# Designing a nanobody against RepA

The target is replication protein RepA from a Candidatus Lokiarchaeota archaeon, possibly just one domain of it.

Target sequence: MEENRDNQKISAKRVMIKDLKKMEIGSQVQITGFVKGNIEEEKILLDDRTGEITIDIKKLKFPFKTDDLINVFAKVKPTMEGEKKLEAIFFQDMSNLNFDHFQKLYDVKKELTK

Starting nanobody: QVQLQESGGGLVQAGGSLRLSCAASGRTSNLYRMGWFRQAPGKEREFVATIILRSGSAYYTDSVKGRFTISRDNAKNTVYLQMNSLKPDDTAVYYCAAVEIAPEDDEYLSITYYWGQGTQVTVSS

Computed backbone of the complex, before any changes:
Amino acid sequence: MEENRDNQKISAKRVMIKDLKKMEIGSQVQITGFVKGNIEEEKILLDDRTGEITIDIKKLKFPFKTDDLINVFAKVKPTMEGEKKLEAIFFQDMSNLNFDHFQKLYDVKKELTK
Amino acid sequence: QVQLQESGGGLVQAGGSLRLSCAASGRTSNLYRMGWFRQAPGKEREFVATIILRSGSAYYTDSVKGRFTISRDNAKNTVYLQMNSLKPDDTAVYYCAAVEIAPEDDEYLSITYYWGQGTQVTVSS
């Protein structure tokens, strides 16, 4: 966890992986999903049932295991190839979340905001 | 706004014990996690221990496992760090930290970090 005295507020938009391509570079996002792997303490694989995505966690302690349900706060960064990647900022334990209800609510809210 | 107030620091002989307290006040209903960091002179601030307030799940840095215990009293919005078997290397200013996760609207959550002023712990040999 990166910690600065006096001045941290991070605001992140809830998004599912299927909608991530719509997010601009520099945006802060939150993605709720299941841990599917940890690659050498550098990256995790997250599956939110709409897709899978690799998230860079190099500097963060990651105390979660495969199949844990978590919310990942991340920044959308460019790659050298001009693609988008995610760099983690913070992890939230979501083990008490009903994911099916969460996903249904997300889809309903998207329809209502058209 | 959340304010954090540490107490319980002081001077203690090696092998001794201290208990630090951190009371949170203000709008505390969205606090997710509280914990302790420490900073010795000339060193970077380092993580010591944290506790997820709802579950009570606690995590520690390796150098304090088995000696330090973090705990909570949610009715008092207070967390504690029980420090046993203290070593001179534990000498530092100890900072309470808290993480708030709060909705801004239907689509956004915000994370806000709060810090206390710190309390000095000095372990003499």

The site consists mostly of strands, including RepA's K9 to R14, F73 and I89 to D93, with loops alongside. The nanobody's CDR3 runs along the first stretch.

All structures and binding outcomes here are computed, not measured. Numbering is sequential along each chain, with no antibody scheme. Mutations are always in the nanobody, and each variant is compared with its parent, the best design so far.

## 1. What does I101V + A102S + D106E do?

Prediction: Computed binding goes down. In CDR3, the shorter V101 keeps RepA's F90 but loses Q92. S102 stays clear of the target, while E106 reaches RepA's K109. The nanobody's R54 and E107 also lose their packing against N96 and K13. Reduced packing may be the cost, though no mutation is isolated.

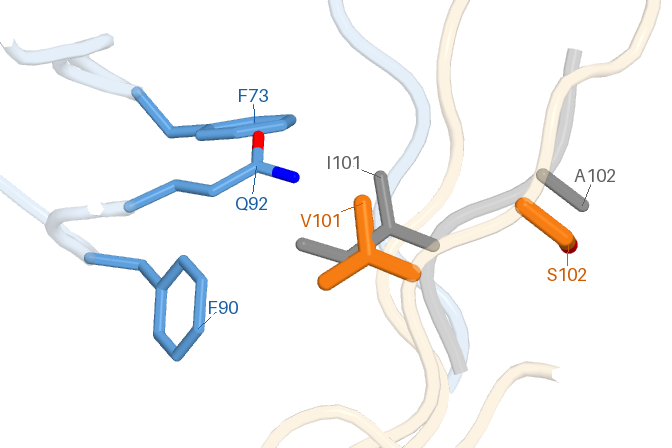
I101V and A102S near RepA's F73, F90 and Q92, with old side chains gray, new ones orange and target residues blue. Throughout, dashed lines are the polar contacts of just the one model drawn; the text goes by what most predictions agree on, which may be fewer bonds.

## 2. What about I101N?

Prediction: This is a much poorer predicted binder, with no reliable placement on RepA. Isoleucine rests against the target's F90 and Q92, and a polar amide is probably ill suited to covering that aromatic ring.

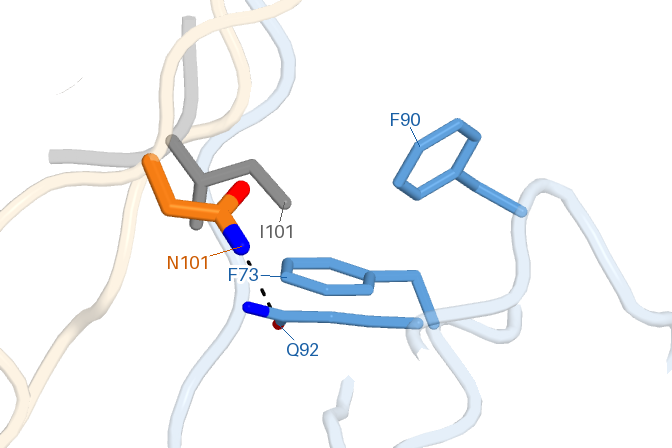
I101N with RepA's F73, F90 and Q92.

## 3. How does T112I fare?

Prediction: Computed binding is about level. This CDR3 threonine only grazes RepA's Q8 and K9, whereas isoleucine leans on K9. The nanobody's R54 meanwhile leaves N96. The parent stays.

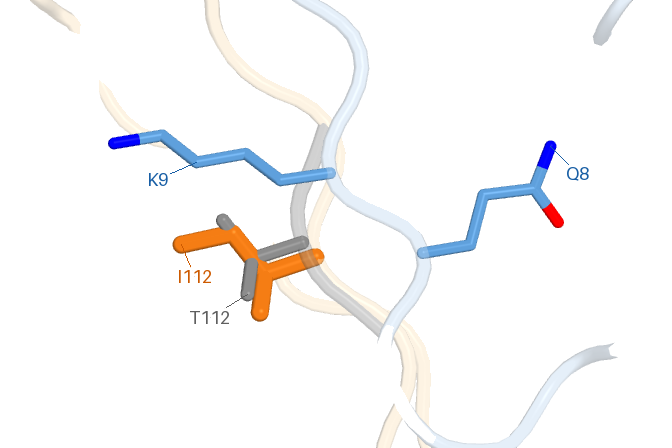
T112I with RepA's Q8 and K9.

## 4. What happens with I111Q?

Prediction: Computed binding drops sharply, and no dependable pose emerges. I111 in CDR3 makes a backbone hydrogen bond to RepA's I10 and sets its side chain against F73 and F90. Glutamine could supply the same backbone, so the likely problem is a polar group on a greasy patch.

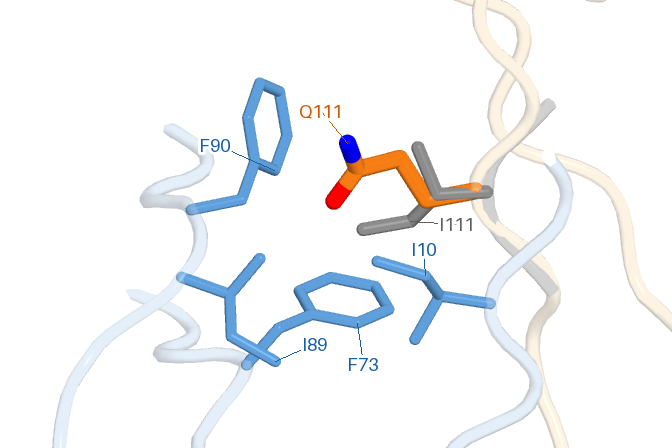
I111Q with RepA's I10, F73, I89 and F90.

## 5. What does R54L + E104L + I111T do?

Prediction: The variant is a far poorer predicted binder, and its position is uncertain. R54 in CDR2 touches RepA's N96 in the parent. Leucine at 104 cannot reproduce glutamate's salt bridge to K9 or hydrogen bond to S11, and T111 offers F73 and F90 less nonpolar surface. Any of these could contribute.

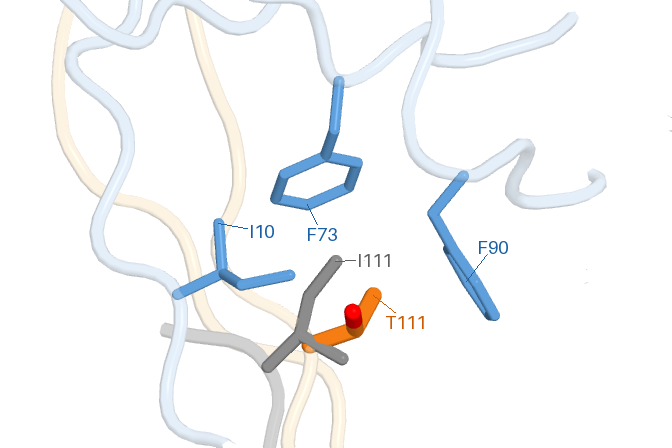
I111T with RepA's I10, F73 and F90, the variant laid onto the parent's pose.

## 6. What about R33N?

Prediction: Computed binding goes up, and this variant becomes the parent. The CDR1 arginine lies against RepA's F90, which asparagine only brushes, and R54 loses N96. These contacts do not explain the gain. Removing a bulky, charged group from beside a hydrophobic patch may help.

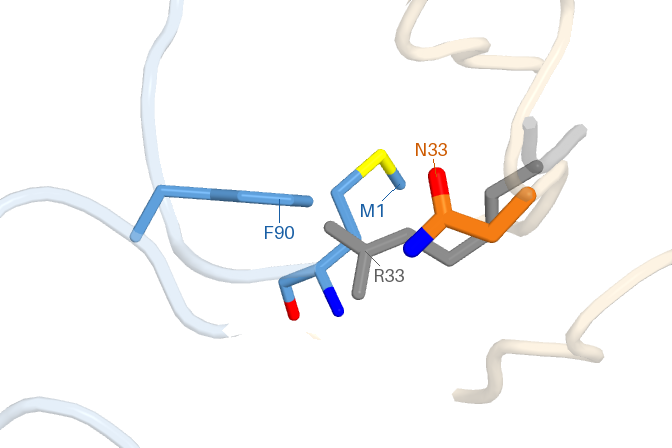
R33N with RepA's M1 and F90.

## 7. How does Y59I + A98S + Y114R fare?

Prediction: Computed binding hardly moves, so the parent stays. Isoleucine at 59 in CDR2 meets RepA's P63 as tyrosine does. In CDR3, position 98 remains off the target and 114 still only skims N7.

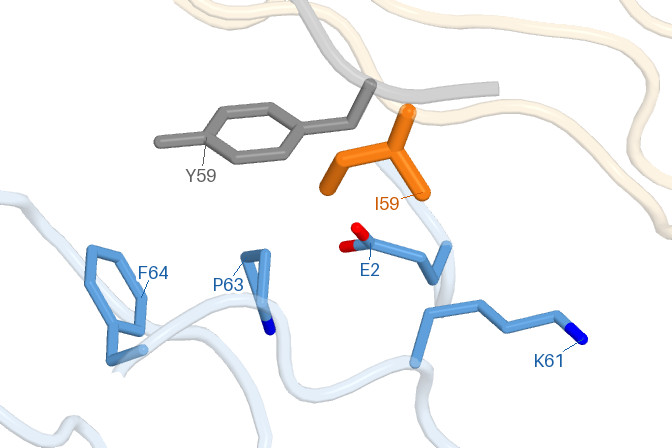
Y59I with RepA's E2, K61, P63 and F64.

## 8. What happens with I52P?

Prediction: It is a similar predicted binder and is not carried forward. Proline gives up this CDR2 position's faint contact with RepA's D93, while the nanobody's Y59 picks up K61.

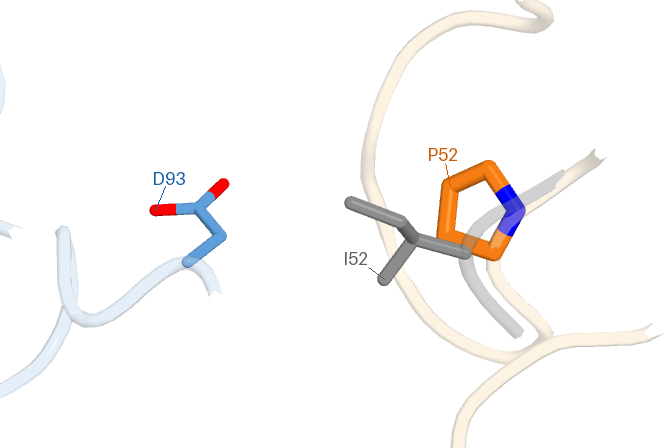
I52P with RepA's D93.

## 9. What does S55A do?

Prediction: Computed binding is essentially unchanged, as is the parent. Neither residue makes lasting contact from this CDR2 position, so the hydroxyl seems dispensable.

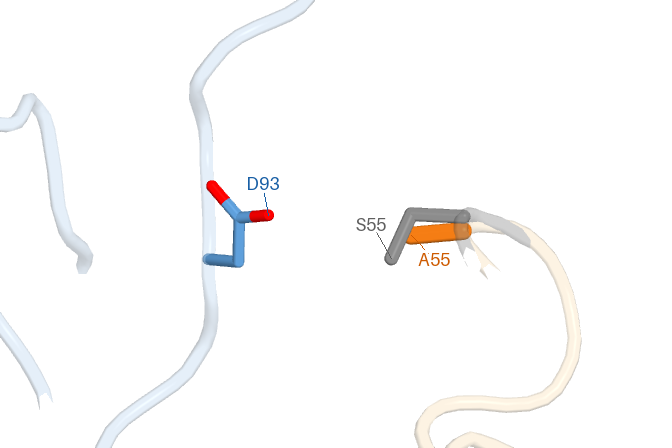
S55A with RepA's D93.

## 10. What about Y59W + L109E + I111M?

Prediction: This is a better predicted binder, and all three mutations pass into the new parent. The broad W59 ring spans RepA's K61 as well as P63. E109 trades leucine's packing against Q30 and F73 for a salt bridge with R14, keeping the backbone bond to A12.

Flexible, nonpolar M111 retains RepA's I10, F73 and F90 and adds I89, while the nanobody's I101 gains F73. Charge pairing and fuller packing are both plausible benefits, but the credit cannot be divided.

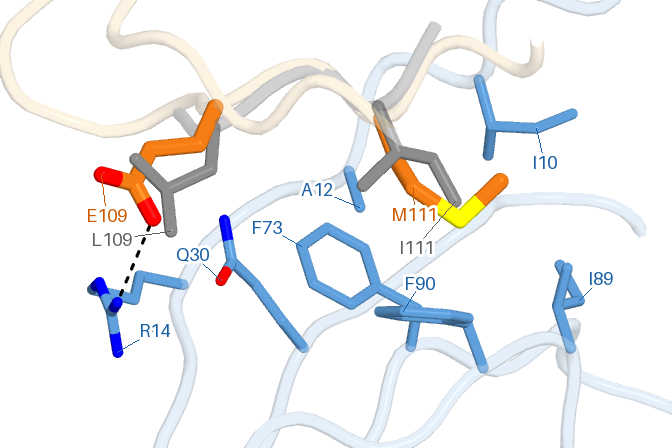
I111M and L109E with RepA's I10, A12, R14, Q30, F73, I89 and F90.

## 11. How does Y32H + Y113I + Y114H fare?

Prediction: Computed binding falls steeply. H32 in CDR1 preserves tyrosine's contacts with RepA's F90, Q92 and D93. I113 swaps packing against Q8 for a backbone bond, and H114 grazes N7.

Elsewhere, the nanobody's M111 loses I89, but N33 gains F90 and R54 bonds to D93 and S95. The contacts leave so large a drop unexplained.

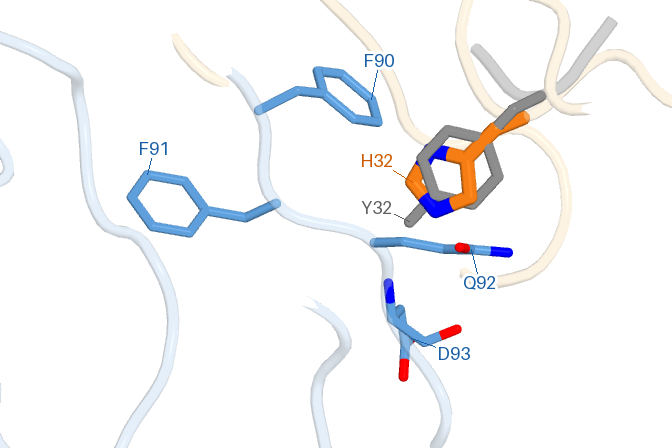
Y32H with RepA's F90, F91, Q92 and D93.

## 12. What happens with Y113N?

Prediction: Computed binding holds roughly steady, and the parent stays. A backbone bond to RepA's Q8 replaces the tyrosine's packing there. The nanobody's framework W115 gains D6 and N7, while M111 loses I89. A ring at 113 appears optional.

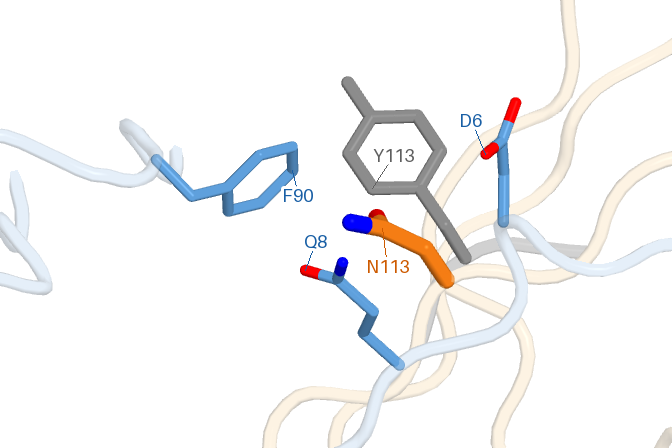
Y113N with RepA's D6, Q8 and F90.

## 13. What does M111F do?

Prediction: The result is a poorer predicted binder. Phenylalanine keeps the backbone bond and touches the same RepA residues, I10, F73, I89 and F90, so contacts alone give no reason. A rigid ring may fit this patch less comfortably than an aliphatic chain.

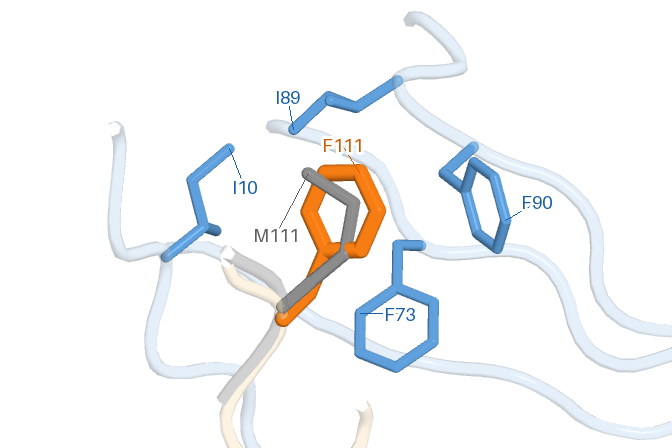
M111F with RepA's I10, F73, I89 and F90.

## 14. What about I101F + E107D + S110N?

Prediction: Computed binding goes down a long way, and the pose shifts. F101 leaves RepA's F73, F90 and Q92 and merely brushes M94. D107 loses K13 and the backbone bond to R14, while N110 leaves K9. The E109 salt bridge and M111's contact with I89 also vanish. Together, the mutations seem to unseat CDR3.

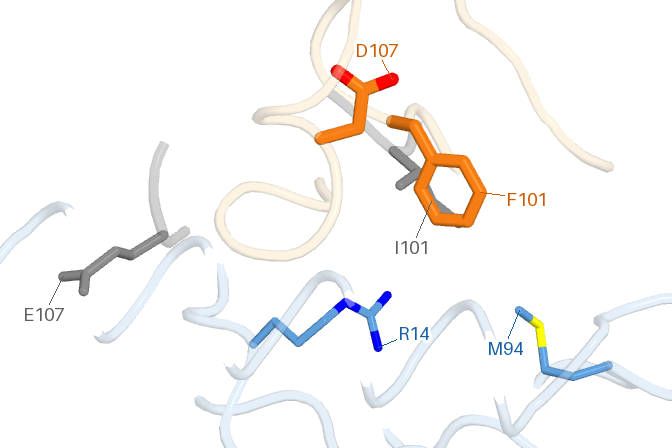
I101F and E107D with RepA's R14 and M94, the parent laid onto the new pose.

## 15. How does Y32W + W59F + Y108S fare?

Prediction: This variant is a much poorer predicted binder. W32 keeps RepA's F90 and Q92 but loses the hydrogen bond to D93's backbone. F59 no longer reaches K61, and little S108 in CDR3 only skims A12 and K13, which tyrosine covers. The losses may add up.

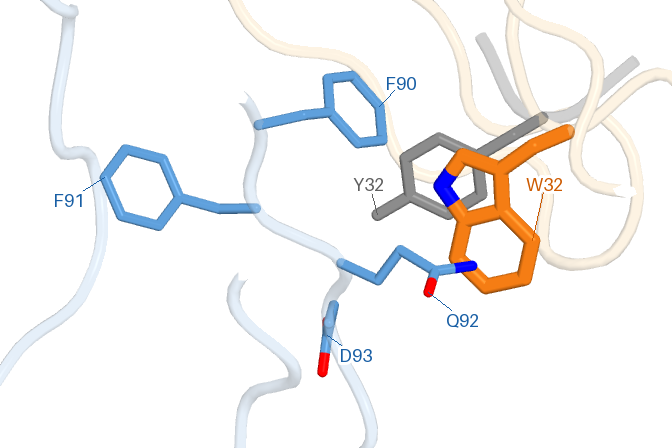
Y32W with RepA's F90, F91, Q92 and D93.

## 16. What happens with N33F + S110R + Y113L?

Prediction: Computed binding declines sharply. F33 settles against RepA's F90, R110 loosens the contact with K9, L113 trades packing for a backbone bond at Q8, and M111 loses I89. Similar changes at 113 and I89 are tolerated in variant 12, casting suspicion on bulk at 33 or a positive charge beside K9.

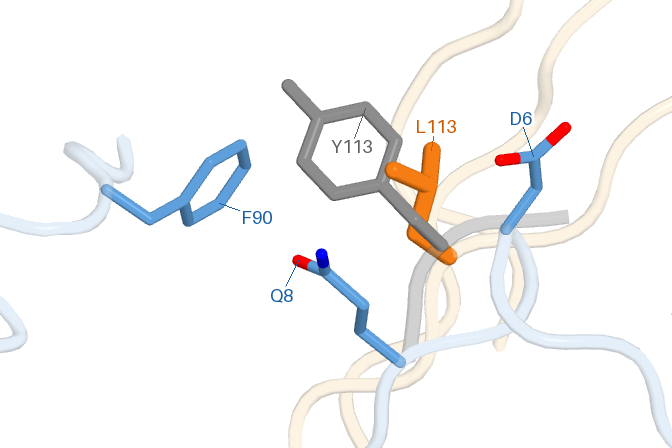
Y113L with RepA's D6, Q8 and F90.

## What this target wants

The best design is variant 10, carrying R33N + Y59W + L109E + I111M. It is a far better predicted binder than the start, with a moderately confident modelled interface.

Final nanobody: QVQLQESGGGLVQAGGSLRLSCAASGRTSNLYNMGWFRQAPGKEREFVATIILRSGSAWYTDSVKGRFTISRDNAKNTVYLQMNSLKPDDTAVYYCAAVEIAPEDDEYESMTYYWGQGTQVTVSS

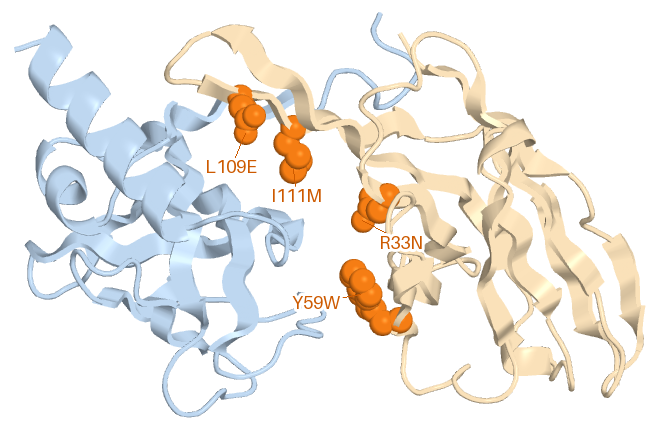
The final complex, with RepA pale blue, the nanobody pale orange and side chains that differ from the start as orange spheres.

The predictions favor a CDR3 whose backbone pairs with RepA's I10, A12 and R14, and whose aliphatic side chains cover F73 and F90: isoleucine at 101, and methionine or isoleucine at 111. Beside that patch, asparagine beats arginine at 33.

With less certainty, since these positions change only in combination, they favor glutamates at 104 and 109 facing RepA's K9 and R14, tyrosines at 32 and 108, and tryptophan at 59 across K61 and P63. Nanobody positions 52, 55, 112 and 113 tolerate the single mutations tried.

The predictions argue most clearly against polar amides at 101 or 111 and phenylalanine at 111, and more tentatively against altering E107 and S110 along the paired strand.